Engineer: The target is the LasR-specific antiactivator QslA domain-containing protein, or a domain of it: MIKPADVPLGRADFHAQHQVQAREQAEQWLAQRAHLQSSWFSWVATQLYQLSPPEYAAMVRRELQALTE

The starting binder is a nanobody: QWQLVESGGGLVQAGGSLRLSCTASGFISEDTLIGWYRQTAGNEREWVAFINYRGSPNYADSVKGRFTISRDNAKNTVYLQMNSLKPEDTAVYYCATFDRRTFTLLSWGQGTPVTVSS

Predicted complex (target, then binder):
């Protein structure tokens, strides 16, 4: 099954379609930080590595940076 | 400009032990996590363990109680002690670094193969 994220899209179209999703993903991961404590960064590294495609993983990473500044 | 060199892989019978080493050439900051992933044939790499700059370890559930990660900062080396090995632990083991400030996987080593025979 081909996910929407696997279909080649223009960069602006891809960001518009997934911006809210990436922010929500980052918020969900950040909400786990109090529970996971020192494990949180290792856990996030694993989650980011498993995300596809790389463009979506980069969007989630940027949202995490923004939320943790 | 990171270079990571893994070593310690090999063939071992189930129930046996191996110790992997990962030596980094280059600067390691307090923001750098170092750890291990592994990859079986036909699968994506899975996380095994990370250790932070203070030596605090974290493990995947599948290896807790059997694997121990540690570090020797004087040698820029991280170790993975693997005990009670199972055939399911057969994989190529990769050392990796992760920057907790940027959330970026910075580098991978070349991998060291581990085979656990039944």
């Amino acid at each position: 099954m081909i996910k929407p994220a696997d279909v080649p899209l223009g960069r602006a179209d891809f960001h518009a379609q997934h911006q809210v999703q990436a922010r929500e993903q980052a918020e969900q991961w950040l909400a786990q930080r109090a529970h996971l404590q020192s494990s949180w960064f290792s856990w996030v590294a694993t989650q980011l590595y498993q995300l596809s495609p790389p463009e979506y993983a980069a969007m989630v990473r940027r949202e995490l940076q923004a939320l943790t500044e | 400009q990171w270079q990571l060199v893994e070593s310690g892989g090999g063939l071992v019978q189930a129930g046996g032990s191996l110790r992997l080493s990962c030596t980094a050439s280059g600067f390691i900051s307090e923001d750098t996590l170092i750890g291990w992933y592994r990859q079986t044939a036909g699968n994506e790499r899975e996380w095994v363990a990370f250790i932070n700059y203070r030596g605090s370890p974290n493990y995947a559930d599948s290896v807790k109680g059997r694997f121990t990660i540690s570090r020797d900062n004087a040698k820029n080396t991280v170790y993975l002690q693997m005990n009670s090995l199972k055939p399911e632990d057969t994989a190529v083991y990769y050392c990796a670094t992760f920057d907790r400030r940027t959330f970026t996987l910075l580098s991978w080593g070349q991998g060291t193969p581990v085979t656990v025979s039944s």

How does it sit, numbering each chain sequentially?

Analyst: It lies against a mostly helical surface. In CDR3, F103 nestles among target W40, F41, V44, R61, L64 and Q65, and F98 meets target A45 and L48. CDR2 covers the area around target S39 and S42, while framework Y37, R45 and W108 gather at target Y49. These structures are modeled, and all effects on binding are estimates that no experiment has tested.

Engineer: Take the best design so far as the reference, beginning with this one. What does F103S do?

Analyst: It is predicted to destabilize the complex. Serine removes the ring that lies against target W40, F41, V44 and L64, probably leaving that hydrophobic patch uncovered. The mutant has no reliable placement, so its contacts are unknown.

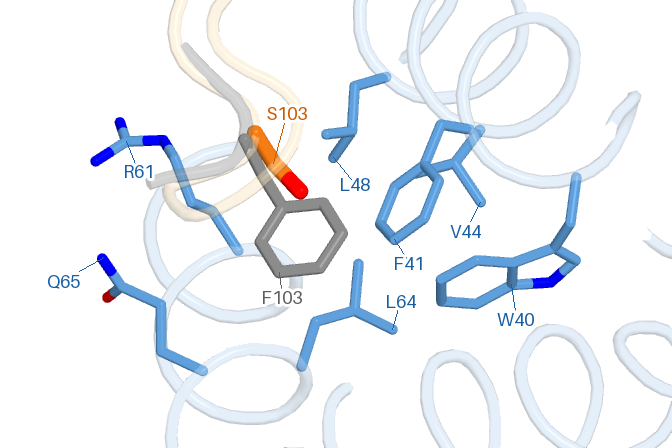
F103S overlaid on the reference pose, with the old side chain gray, the new one orange, and target residues including W40, F41 and L64 blue. In every panel, a dashed line is a polar contact in that particular model; some don't hold up in repeat predictions, and the text doesn't count them.

Engineer: And F103D?

Analyst: That is a predicted loss too, with no dependable pose. Although target R61 is nearby, aspartate would bring a charge into largely nonpolar surroundings, which is usually costly.

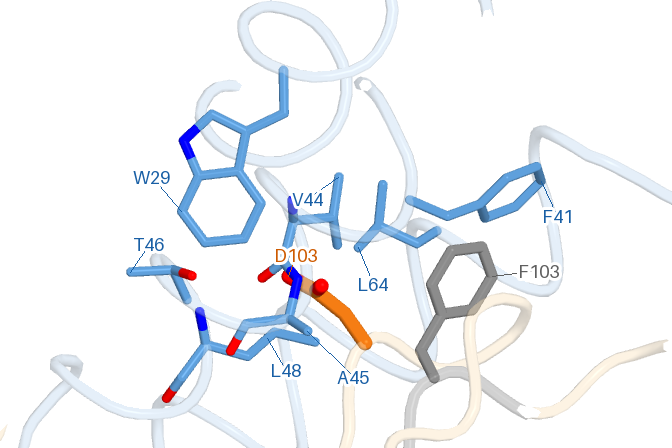
F103D overlaid on the reference pose, near target F41, V44 and L64.

Engineer: What about F103V?

Analyst: It is predicted to be deleterious. Valine is hydrophobic but short, and may not span the space between target F41 and L64 as the ring does. Its placement is uncertain.

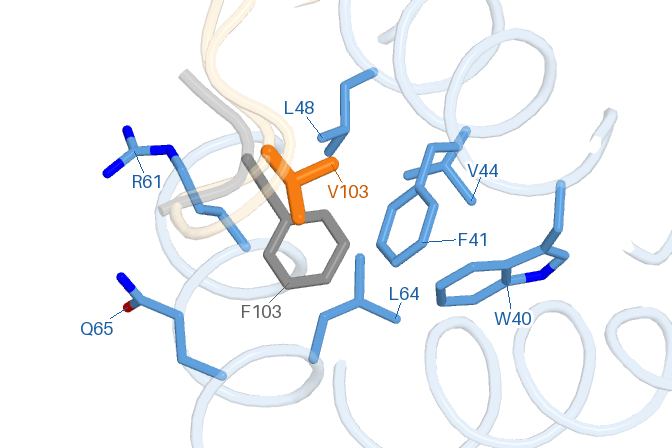
F103V overlaid on the reference pose, among target W40, F41, V44 and L64.

Engineer: Next door in CDR3, how does T102Q fare?

Analyst: It is predicted to be neutral, so T102 stays. Glutamine keeps the hydrogen bond from the binder's backbone to target Q65 and adds one through its side chain. That bond may only repay the cost of shedding water and fixing a flexible side chain.

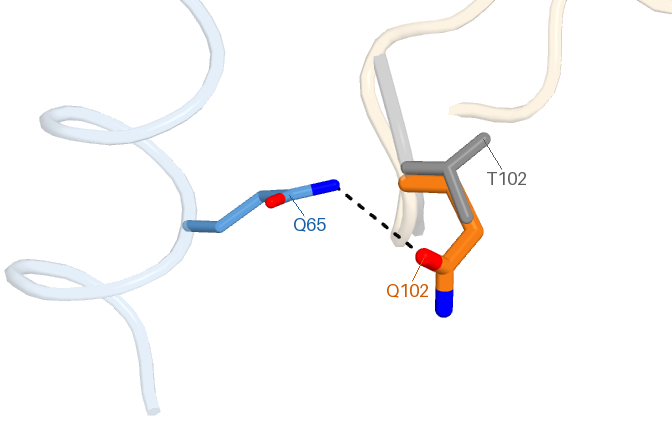
T102Q beside target Q65.

Engineer: What happens with F103L?

Analyst: A predicted loss, and the pose is unresolved. Leucine offers more nonpolar bulk than valine, so the patch around target F41 and L64 may need the size or flatness of a ring.

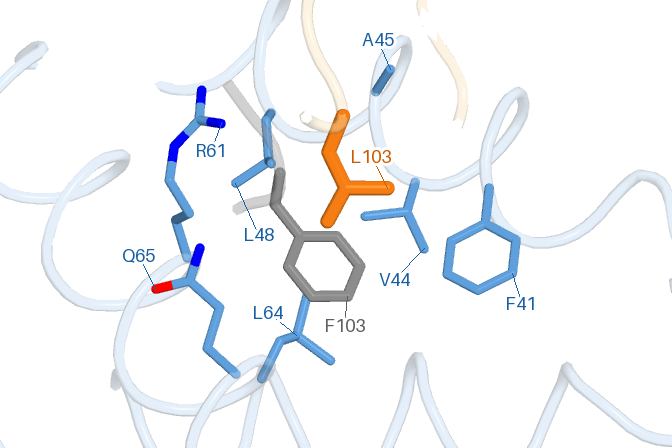
F103L with target F41, V44, L48 and L64.

Engineer: And R101T, also in CDR3?

Analyst: It is predicted to be neutral and is not kept. Arginine only grazes target Q65, so there may be little to lose, though the mutant's uncertain pose leaves that explanation tentative.

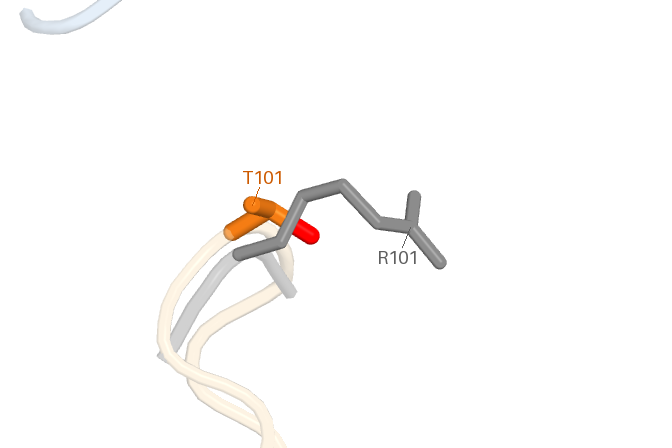
R101T, with no target residue close enough to draw.

Engineer: In CDR2, what does F50Y do?

Analyst: It is predicted to destabilize the complex. Phenylalanine rests against target S42 and A45, where an added hydroxyl might lack room or a partner. With no trustworthy pose for the mutant, that is only an inference.

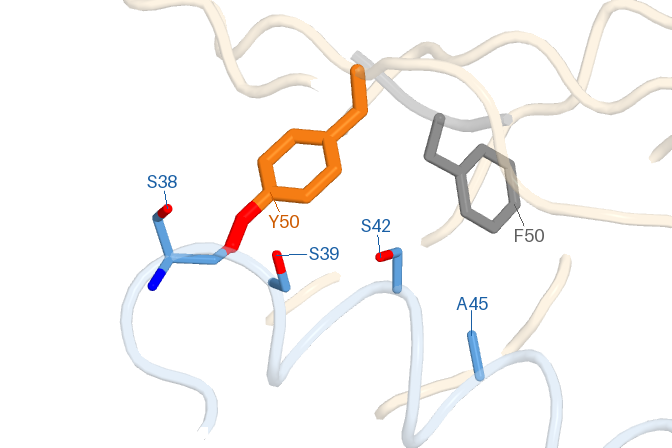
F50Y near target S38, S39, S42 and A45.

Engineer: How about F103T?

Analyst: It is predicted to be deleterious, and the binder cannot be placed reliably. Threonine is as short as valine and more polar, presumably a poor substitute for the ring against target W40 and F41.

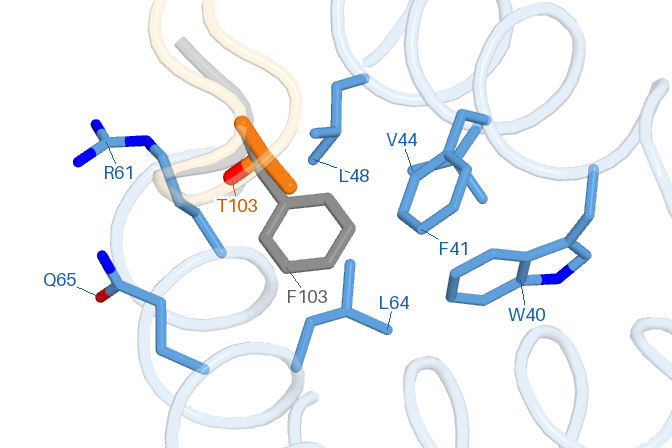
F103T overlaid on the reference pose, among target W40, F41 and L64.

Engineer: What comes of N58F in CDR2?

Analyst: A predicted gain, and this mutant becomes the reference. Asparagine hydrogen-bonds to target S39 and the backbone of target S38. Phenylalanine gives up those bonds, keeps contact with target S39 and S42, and reaches target W43. Elsewhere, binder L33 now touches target S42, binder F50 meets target T46, and binder N52 bonds to the target's S38 backbone. Aromatic contact and a closer fit nearby plausibly outweigh the lost bonds.

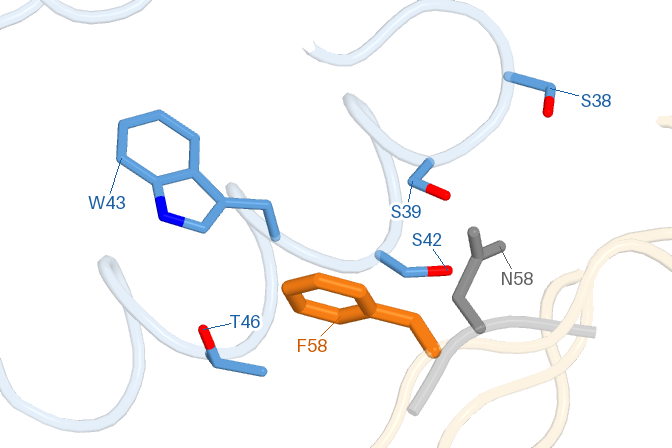
N58F with target S38, S39, S42 and W43.

Engineer: On that background, what does F103V do?

Analyst: It brings a large predicted loss, again without a settled pose. Binder F58 apparently cannot compensate for removing the ring from the patch around target F41 and L64.

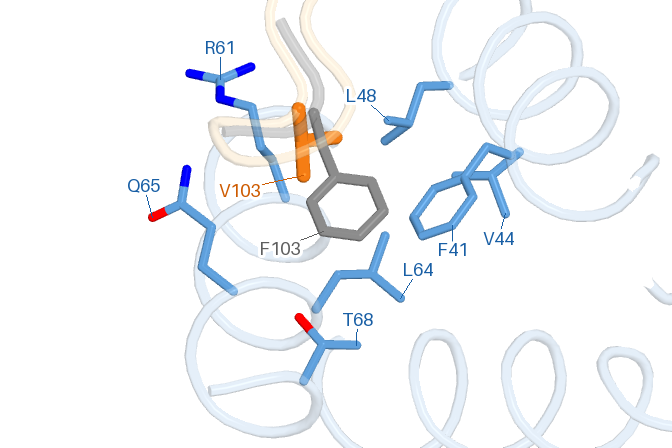
F103V overlaid on the reference pose, near target F41, V44, L48 and L64.

Engineer: And N52F in CDR2?

Analyst: It is predicted to be strongly deleterious. Phenylalanine cannot make asparagine's hydrogen bond to the backbone of target S38, and its bulk may crowd that loop. The mutant's placement is too doubtful to separate those causes.

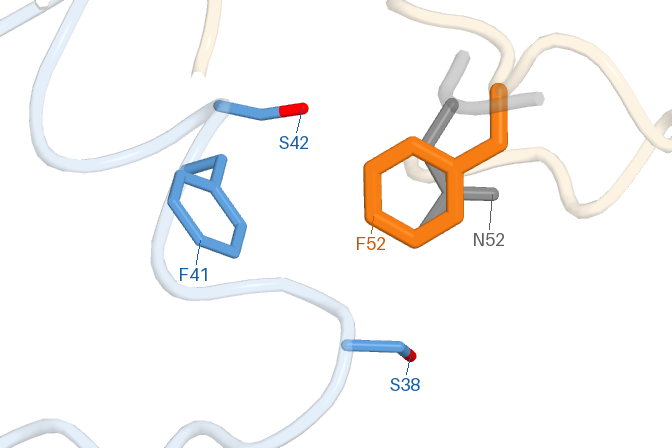
N52F near target S38, F41 and S42.

Engineer: What about R54G, in the same CDR?

Analyst: It is predicted to be beneficial and joins N58F in the reference. Neither residue has a lasting contact with the target, and binder N52 loses its bond to target S38, so the contacts do not explain the gain. Glycine may let the loop relax. That bond also looks dispensable, making bulk the likelier problem with N52F.

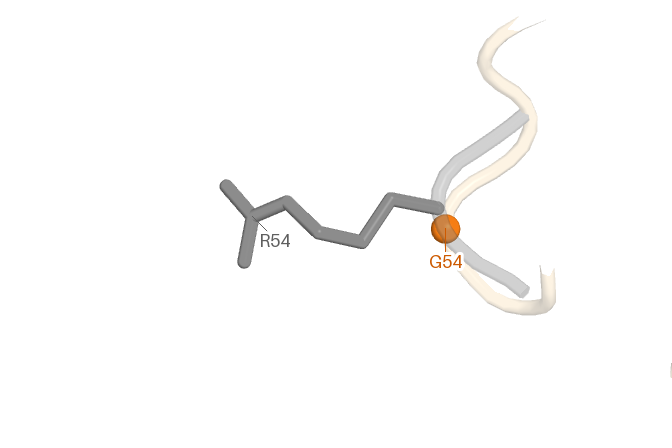
R54G, with no target residue near enough to show.

Engineer: Back in CDR3, how does R100I fare?

Analyst: It is predicted to destabilize the complex greatly, and no clear pose emerges. Arginine lies against target F41. Its long chain and flat, charged tip can suit an aromatic ring in a way that short, branched isoleucine probably cannot.

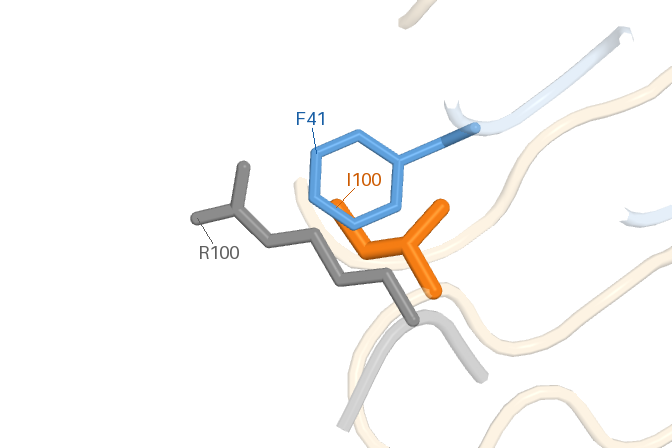
R100I beside target F41.

Engineer: And F103Q?

Analyst: A large predicted loss. In this reference, F103 fills its hydrophobic patch and also bonds through its backbone to target R61. Glutamine has length, but its polar amide seems ill suited to replace the ring. Where the mutant sits is unclear.

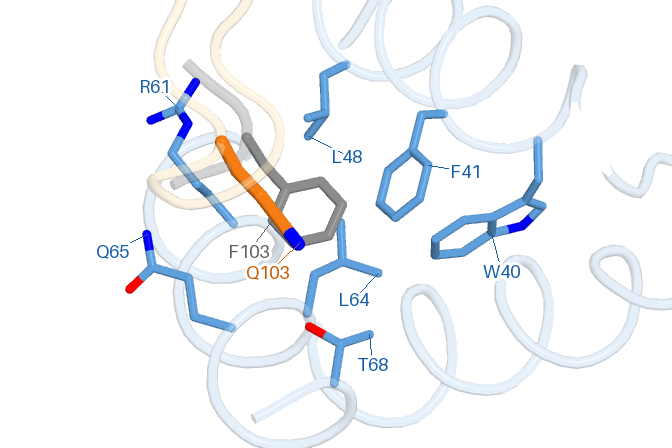
F103Q overlaid on the reference pose, among target W40, F41, R61 and L64.

Engineer: In CDR1, what does L33I do?

Analyst: It is predicted to be neutral, so L33 remains. Isoleucine keeps the contact with target F41 but drops that with target S42, and the backbone bond from binder F103 to target R61 disappears. Those lost contacts seem to matter little.

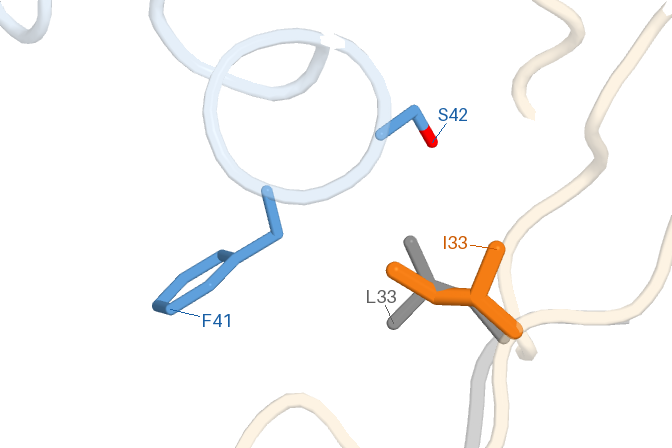
L33I with target F41 and S42.

Engineer: What about L105F in CDR3?

Analyst: It is predicted to stabilize the complex and is carried into the reference. Leucine touches target Y49, while phenylalanine covers both that residue and target A45. Binder F103 also reaches target L48, and binder T104 meets target R61, although the F103 backbone bond to that arginine is lost. Broader nonpolar coverage of the helix probably accounts for the gain.

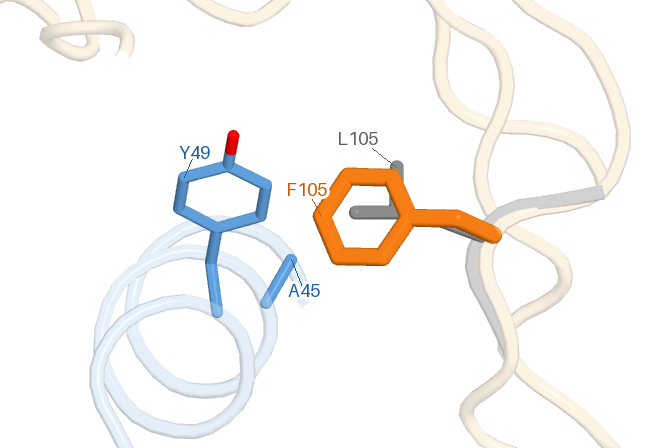
L105F with target A45 and Y49.

Engineer: And F58S in CDR2?

Analyst: It is predicted to be strongly deleterious, so F58 stays. Serine still touches target S39 and hydrogen-bonds to target S42, but no longer reaches target W43. Binder L33, Y37 and F50 lose contact with target S42, Y49 and T46, respectively. In exchange, binder Y37 bonds to target T46 and binder W47 meets target S42, which apparently falls well short of replacing the ring.

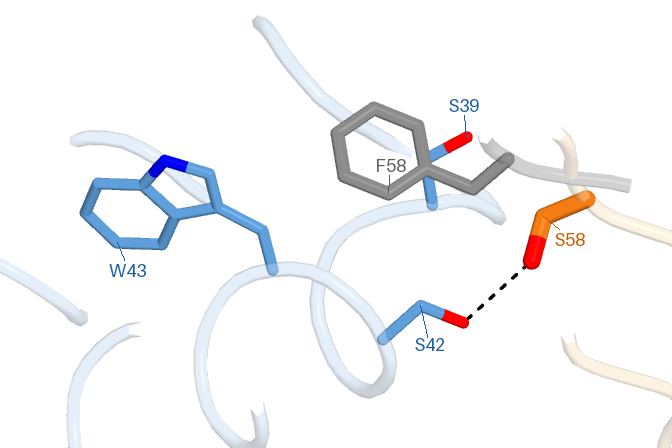
F58S with target S39, S42 and W43.

Engineer: Which design comes out best overall?

Analyst: N58F+R54G+L105F, a large predicted gain over the start, with a confidently modeled interface: QWQLVESGGGLVQAGGSLRLSCTASGFISEDTLIGWYRQTAGNEREWVAFINYGGSPFYADSVKGRFTISRDNAKNTVYLQMNSLKPEDTAVYYCATFDRRTFTFLSWGQGTPVTVSS

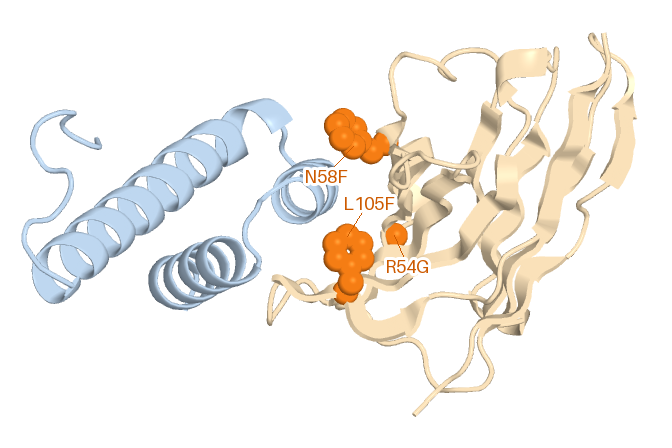
The whole final complex, with the target pale blue, the binder pale orange, and side chains that differ from the start as orange spheres.

Engineer: So what does this target want from a binder?

Analyst: The predictions favor aromatic rings spread along its helices: binder F103 in the patch around target W40, F41 and L64, binder F58 against target W43, and binder F105 across target A45 and Y49. They also favor keeping binder R100 against target F41 and binder F50 against target S42 and A45, with glycine at binder position 54 for reasons the contacts leave open.

They disfavor smaller or polar replacements for binder F103, even leucine, along with serine at 58, tyrosine at 50, phenylalanine at 52 and isoleucine at 100. In these models, well-fitted nonpolar surface appears to count for more than an extra hydrogen bond.